Biochemist: A tryptophan touched by both helices of our 73-residue minibinder stands out at this site. It belongs to the target, a HEPN domain-containing protein from Cyanobacteriota.

The target sequence is: MNRSKDWFHQAAADLAQAQLSAEAGHHEWACFACHQAVEKALKAIHLQQGQQSWGHGLGRSFRELPPAVAADLANAVCDLEDRLRVLDALYIPTRYPDSLPEGAPTDHFGRLQSSDALSHARALLDAIRLALADA

The starting binder is: GPTESERILAAAFYGMLEFEYDYDRELAEEYYELARNSDGEDYEEYAENYRQARSEARAYEDHMNRIYERFLQ

Co-folded model of the target and the binder:
């Protein structure tokens, strides 16, 4: 059974969560959820192509797609790789170690950051939704 | 303390983290089995991937615990 639709459903749920988090002023949660939404959407398209997607890097995940699929997405989304770089920068791998600074992440993430992240994630999910339907 | 609204939002965020946690745990199990059935450079690669997946799962678990402590208990 192909789990591609399940992963995309989870991606859409993460994007909805990002929007709610931003509206509630939890901008760091919103940015994190935007990254997770795109990660899951990319996993969905990888699975549709018969591939496994490993890791959390969005740029790497995109570049590992079959070239024709990657080209179609890049043509559908202006500045696609730059958008993925922005979202990757919002993924904080320093939360994987033990004693990361618990400094107020809200001091580093505001409405502009979450608004940009949401814009990028929506563009990616819209394009991926169409790509998944087209197959 | 957190409002009911904030608790509902935090619970959804906790679930998002749990999904990734479960994924990384499954990945770690997969690499553990691959390592058990390999040797040489393949073993080294699978063992390292196992340690990475466990480390990522621990990070998600720690994040879940912080959310739980601040918003859900």
């Amino acid at each position: 059974m192909n789990r591609s639709k399940d992963w995309f459903h989870q991606a859409a749920a993460d994007l909805a969560q990002a929007q709610l988090s931003a509206e509630a002023g939890h901008h760091e949660w919103a940015c994190f959820a935007c990254h997770q939404a795109v990660e899951k959407a990319l996993k969905a398209i990888h699975l549709q192509q018969g591939q496994q997607s490993w890791g959390h890097g969005l740029g790497r995940s995109f570049r590992e797609l079959p070239p024709a699929v990657a080209a179609d997405l890049a043509n559908a989304v202006c500045d696609l790789e730059d958008r993925l770089r922005v979202l990757d920068a919002l993924y904080i791998p320093t939360r994987y170690p033990d004693s990361l600074p618990e400094g107020a992440p809200t001091d580093h993430f505001g409405r502009l950051q979450s608004s940009d992240a949401l814009s990028h994630a929506r563009a990616l999910l819209d394009a991926i939704r169409l790509a998944l339907a087209d197959a | 303390g957190p409002t009911e609204s904030e608790r509902i939002l935090a619970a959804a965020f906790y679930g998002m983290l749990e999904f990734e946690y479960d994924y990384d745990r499954e990945l770690a199990e997969e690499y553990y089995e691959l390592a058990r059935n390999s040797d040489g450079e393949d073993y080294e690669e699978y063992a390292e991937n196992y340690r990475q997946a466990r480390s990522e799962a621990r990070a998600y678990e720690d994040h879940m615990n912080r959310i739980y402590e601040r918003f859900l208990q």

Structural biologist: That is target W29. Beyond it and neighbouring F32, the site runs through polar Q36, E39 and K40 to a loop carrying W54 and H56. Every structure and outcome we discuss is a model's prediction, plausible but unverified by measurement. We compare each mutant with the working design, meaning the best so far.

Biochemist: Binder Q52, in helix 2, has no steady partner on the target. What does Q52H do?

Structural biologist: Predicted affinity rises, and this becomes the working design. The histidine rests against target W54, probably because its flat ring suits the indole better than a flexible amide does. Contacts also appear elsewhere, including a hydrogen bond from binder Y60 to target Q36.

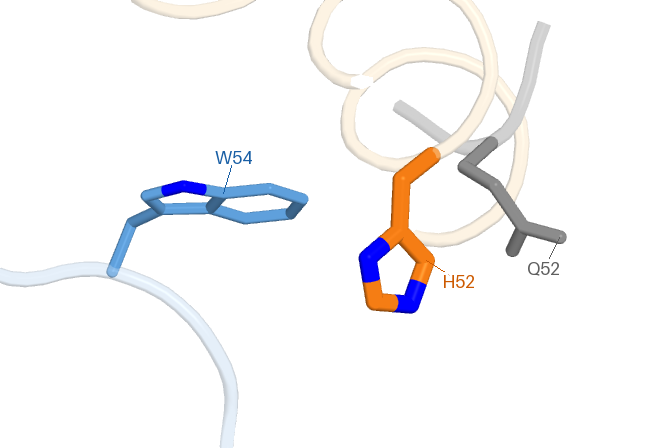
Q52H beside target W54, with the old side chain gray, the new one orange and the target residue blue. Throughout, dashed lines are the polar contacts of just the one model drawn; a bond that most other predictions lack is treated as absent in the text.

Biochemist: In helix 1, binder E20 forms a salt bridge with target K40 but lies near the like charge of E39. What about E20D?

Structural biologist: Predicted affinity is about the same, so glutamate stays. Aspartate keeps the bridge and hydrogen-bonds to target Q36, but sits near target D14. It may simply trade one repulsion for another.

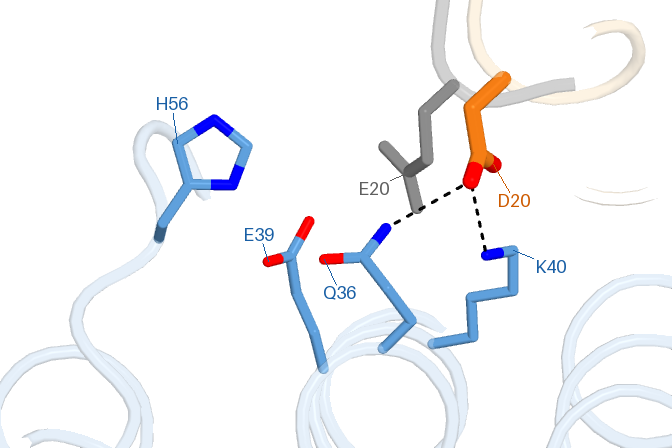
E20D with target Q36, E39, K40 and H56.

Biochemist: Binder I67, late in helix 2, leans on target W29. How does I67F fare?

Structural biologist: It leaves predicted affinity level and is set aside. Phenylalanine meets the same tryptophan, while binder E56 and A59 lose contacts with target R95 and Y96, respectively. The ring seems to offer little beyond what isoleucine supplies.

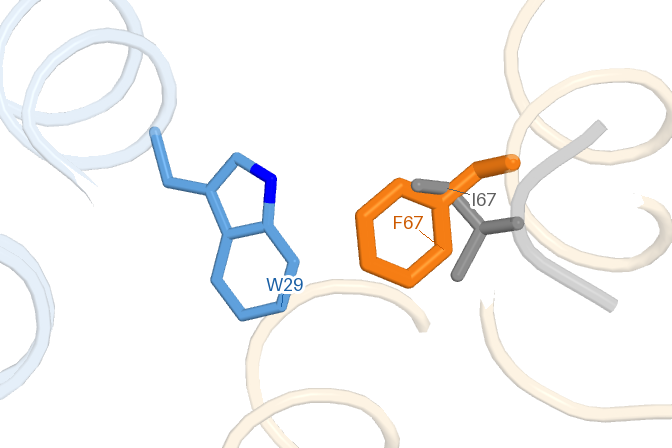
I67F next to target W29.

Biochemist: And A59L, where the helix 2 alanine sits against target Y96?

Structural biologist: There is no real change in predicted affinity, so alanine remains. Leucine only grazes target H56 and R95, apparently finding no snug place for its bulk. Elsewhere, binder Y60 gains contacts while binder E20 loses its salt bridge.

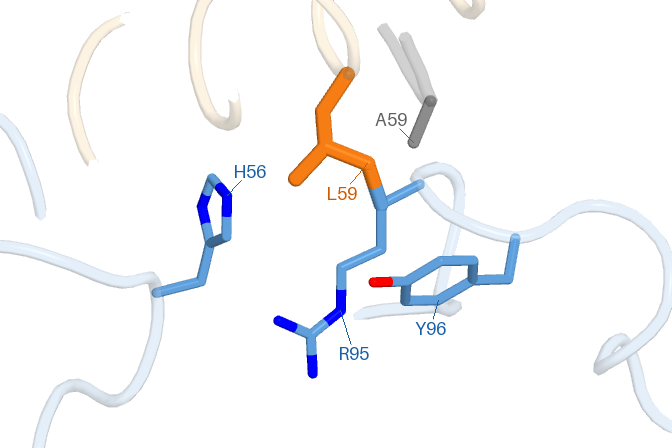
A59L among target H56, R95 and Y96.

Biochemist: Binder E20 still pairs with target K40, close to E39. What happens with E20S?

Structural biologist: Predicted affinity rises, and the swap is kept. Serine hydrogen-bonds to target K40, and binder Y60 settles against target Q36. Both acids at this position lie near a target carboxylate, so shedding the charge may be worth more than the salt bridge.

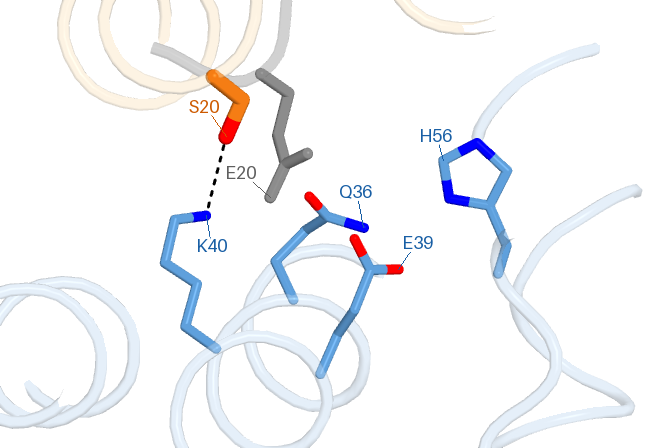
E20S with target Q36, E39, K40 and H56.

Biochemist: Binder N49, in helix 2, touches target W54. Does N49M change anything?

Structural biologist: Predicted affinity holds steady, and we keep asparagine. Methionine lies against the same ring, and binder Y23 gains a hydrogen bond to target Q52. A greasier side chain evidently adds little at this spot.

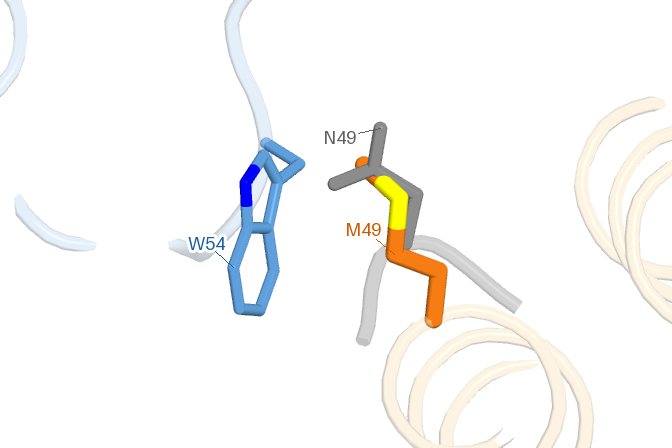
N49M beside target W54.

Biochemist: In helix 1, binder L9 nestles among target L20, S21, H26 and W29. What comes of L9H?

Structural biologist: A rise in predicted affinity, so histidine joins the working design. It keeps those neighbours, reaches target A24 and hydrogen-bonds to target Q17 and S21. This partly polar pocket likely suits a ring that can both pack and bond. Other contacts shift too: binder S5 bonds to target H26, while binder S20 loses its bond to target K40.

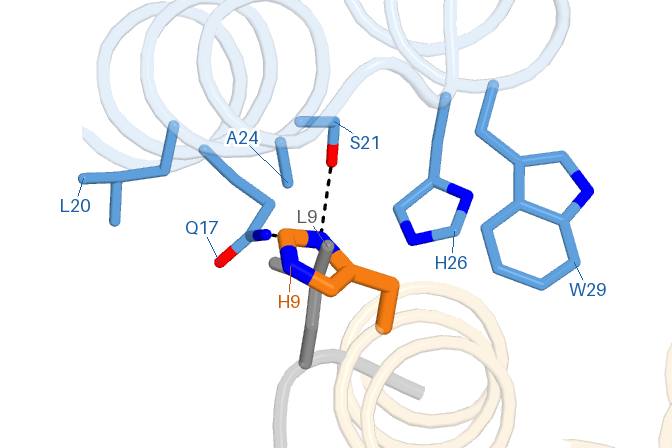
L9H amid target Q17, L20, S21, A24, H26 and W29.

Biochemist: With binder H9 packed and hydrogen-bonded in that pocket, what does H9R do?

Structural biologist: Predicted affinity falls, and histidine stays. Arginine bonds to target H26 and touches H26 and W29, but gives up Q17, L20, S21 and A24. The long, charged chain probably fits the pocket less well than a compact ring.

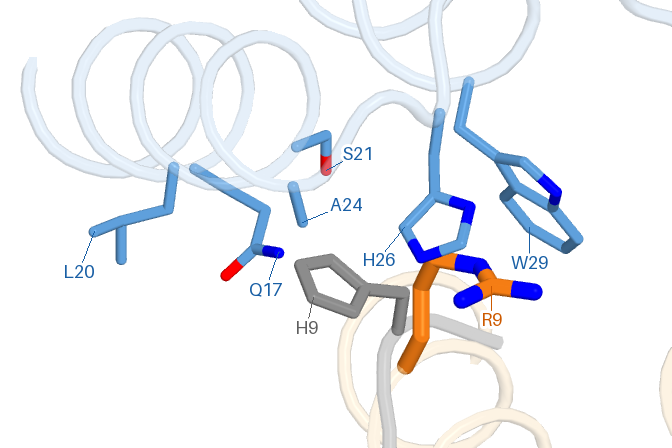
H9R amid target Q17, L20, S21, A24, H26 and W29.

Biochemist: Binder E6, early in helix 1, just brushes target H26 and W29. How about E6A?

Structural biologist: Predicted affinity hardly moves, so the swap is dropped. Alanine retains only a glancing contact with target H26, which suggests that this edge position contributes little.

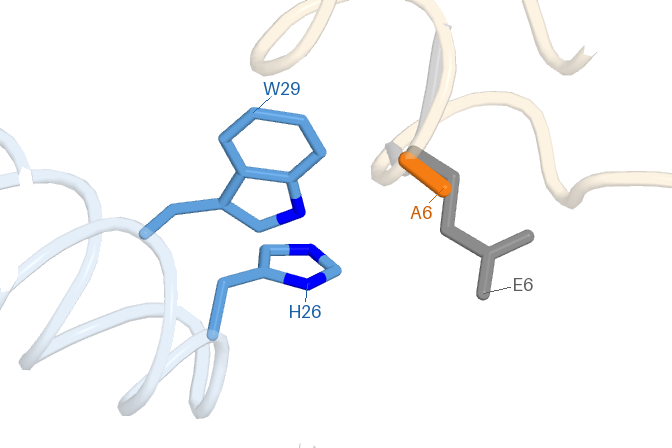
E6A near target H26 and W29.

Biochemist: Binder L17, midway along helix 1, rests on target F32. What follows from L17Y?

Structural biologist: A fall in predicted affinity, so leucine is retained. Tyrosine still meets F32, but binder H9 loses target L20 and A24, and binder A10 loses target W29. Despite new contacts at the edges, the larger side chain may nudge the helix out of its seat.

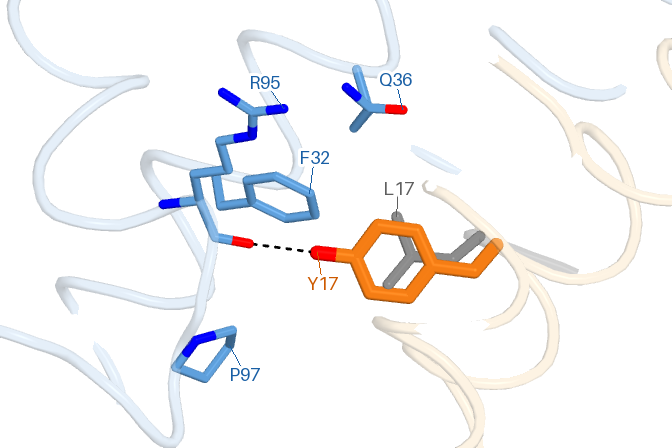
L17Y with target F32, Q36, R95 and P97.

Biochemist: On the same helix, binder A12 touches target Q17. And A12L?

Structural biologist: This mutant's predicted affinity is much the same, and alanine stays. Leucine also touches Q17, but binder H9 loses its hydrogen bond there. Gains elsewhere, such as binder F13 meeting target Q36, may balance the losses.

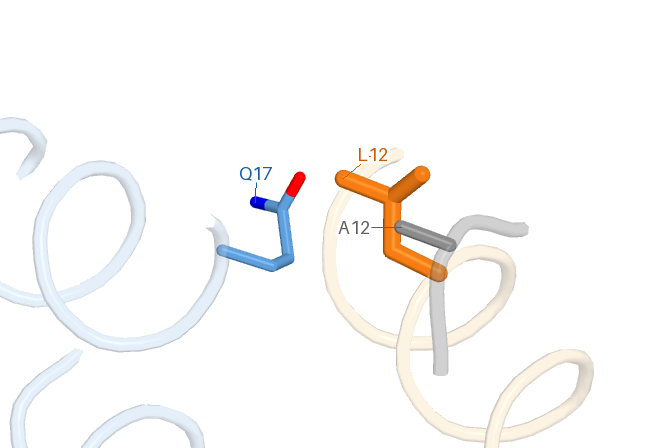
A12L beside target Q17.

Biochemist: Binder E56, in helix 2, hydrogen-bonds to target H56 and the backbone of G55. What does E56D give?

Structural biologist: Predicted affinity rises, and we carry it forward. Aspartate keeps only the G55 bond, so the contacts don't explain the gain. Possibly a shorter side chain gives up less freedom when held against the loop.

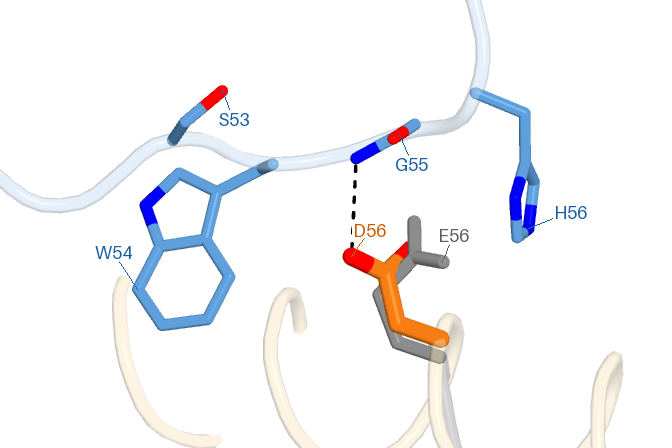
E56D alongside target S53, W54, G55 and H56.

Biochemist: Farther along helix 2, binder R66 lies against target Y96. What about R66L?

Structural biologist: Predicted affinity is essentially unchanged, so arginine remains. Leucine also lies against Y96, suggesting that either hydrocarbon surface can serve.

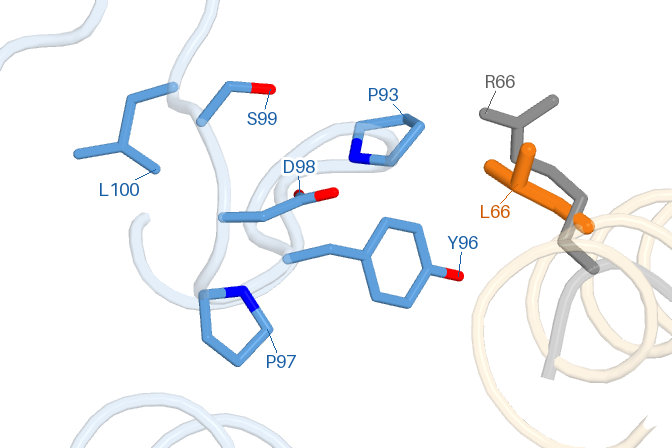
R66L near target Y96, P97 and D98.

Biochemist: Binder L27, in helix 1, contacts target W54. How does L27R compare?

Structural biologist: The two are about level in predicted affinity, and we keep leucine. Arginine merely skims target Q52 and W54, while binder N49 gains a hydrogen bond to W54, perhaps offsetting the lost packing.

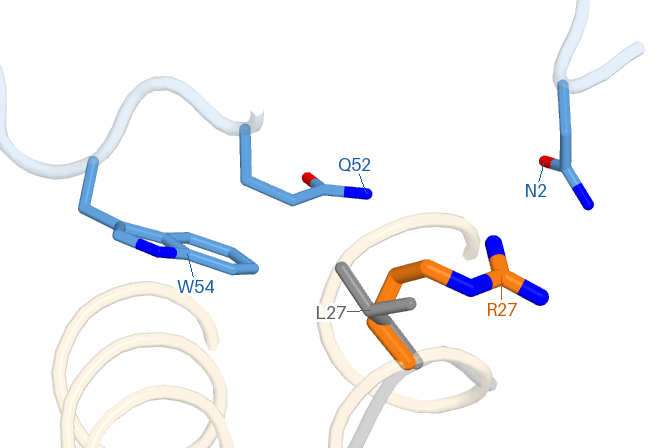
L27R with target N2, Q52 and W54.

Biochemist: Binder A59 now makes only faint contact with target H56 and T94. What happens with A59D?

Structural biologist: Here predicted affinity rises, and aspartate enters the working design. It presses against target H56 and hydrogen-bonds to it, with a backbone hydrogen bond to target R95 as well. Since leucine makes no difference here in an earlier background, the benefit probably comes from polar pairing more than size.

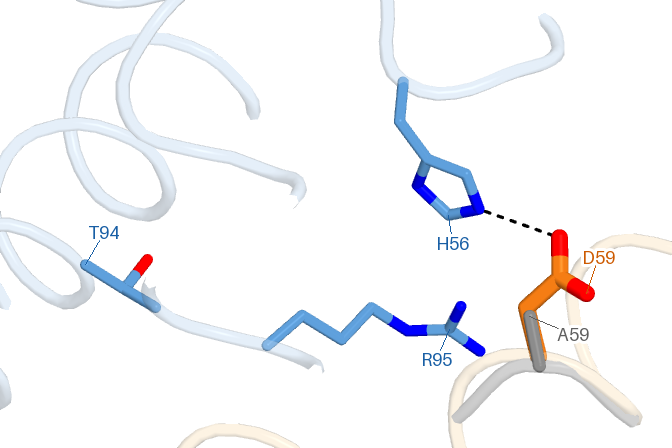
A59D among target H56, T94 and R95.

Biochemist: Binder R66 now touches target Y96 and bonds to the backbone of R95, near that residue's positive charge. And R66Y?

Structural biologist: No appreciable shift in predicted affinity, so it isn't adopted. Tyrosine keeps the Y96 contact and hydrogen-bonds to target D98. Arginine, leucine and tyrosine all reach Y96, which may be why the position seems tolerant.

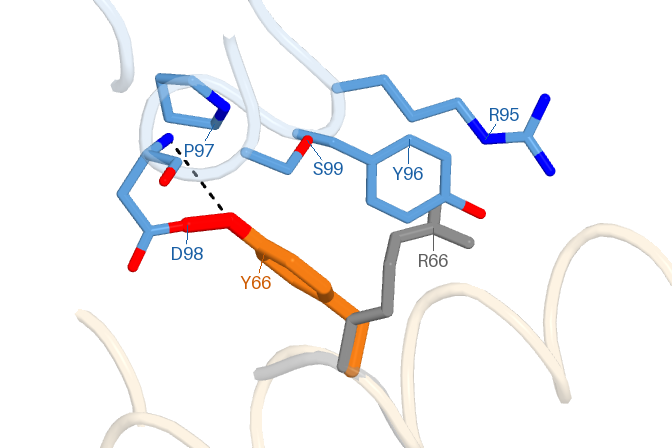
R66Y beside target R95, Y96 and D98.

Biochemist: Back in helix 1, binder S20 now sits against target W7. What does S20N do?

Structural biologist: Predicted affinity falls, so serine stays. Asparagine keeps W7 and hydrogen-bonds to target Q36, E39 and K40, while binder F19 loses target D6. Those new bonds alone would suggest the opposite result. Perhaps fitting in a larger polar group and stripping away its water costs more than they repay, which could also apply to the two acids.

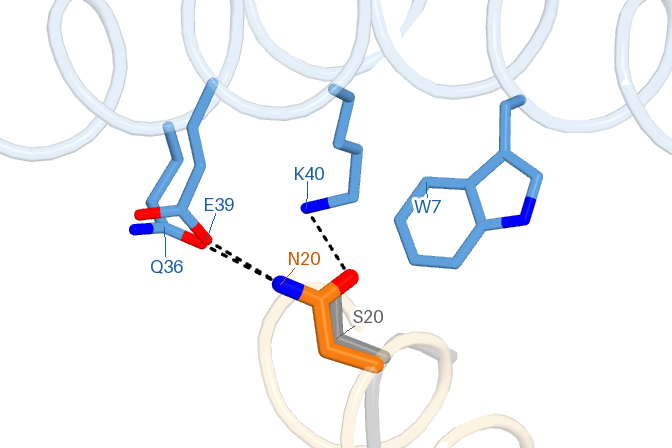
S20N with target W7, Q36, E39 and K40.

Biochemist: Binder H63, in helix 2, rests against target F32 and R95. How does H63E fare?

Structural biologist: Predicted affinity stays about where it is, and histidine remains. Glutamate touches R95 and forms a salt bridge with it but loses F32, plausibly an even exchange.

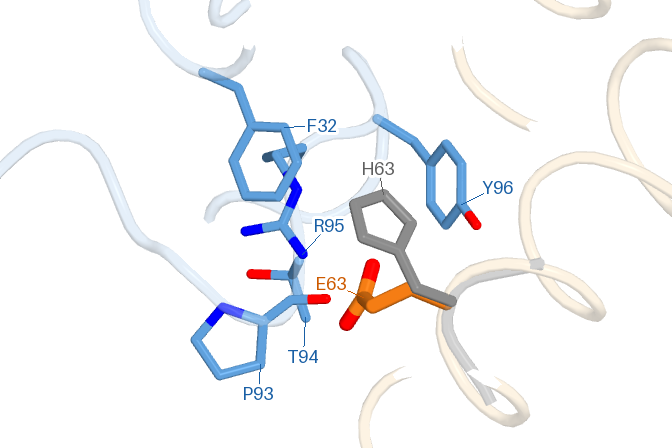
H63E near target F32, R95 and Y96.

Biochemist: Which design comes out best overall?

Structural biologist: The one combining L9H, E20S, Q52H, E56D and A59D, whose predicted affinity rises far above that of the start, with a confidently modelled interface.

Its sequence is: GPTESERIHAAAFYGMLEFSYDYDRELAEEYYELARNSDGEDYEEYAENYRHARSDARDYEDHMNRIYERFLQ

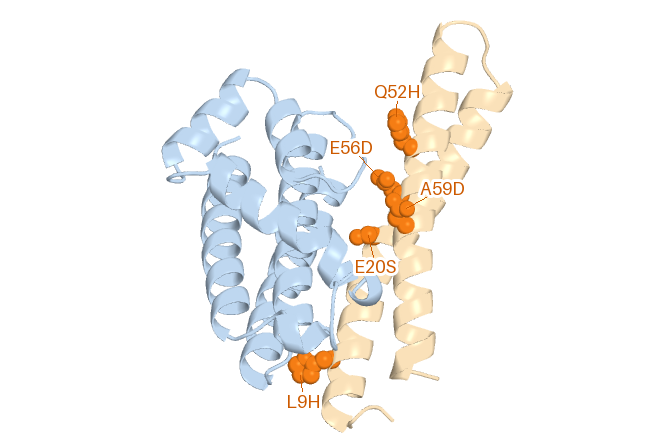
The whole final complex, with the target pale blue, the binder pale orange and the side chains that differ from the start as orange spheres.

Biochemist: So what does this target want from a binder?

Structural biologist: The predictions favor a hydrophobic face on helix 1. Binder A10, F13, M16 and L17 cover the target's W29, F32 and A33 patch, while binder F19 and Y23 meet target W7. Of those binder positions, only 17 is varied, so the others' roles rest on modelled contacts.

Around that face, they favor compact polar side chains on the binder: histidine at 9 to pack and bond by target Q17 and S21, histidine at 52 against target W54, and a small, neutral serine at 20. Aspartates at binder 56 and 59 suit the target's G55 backbone and H56, respectively.

The swaps tried at binder 6, 12, 27, 49, 63, 66 and 67 make little predicted difference. The ones to avoid are arginine at 9, tyrosine at 17, and an acid or asparagine at 20, even where the model offers them a salt bridge or extra hydrogen bonds.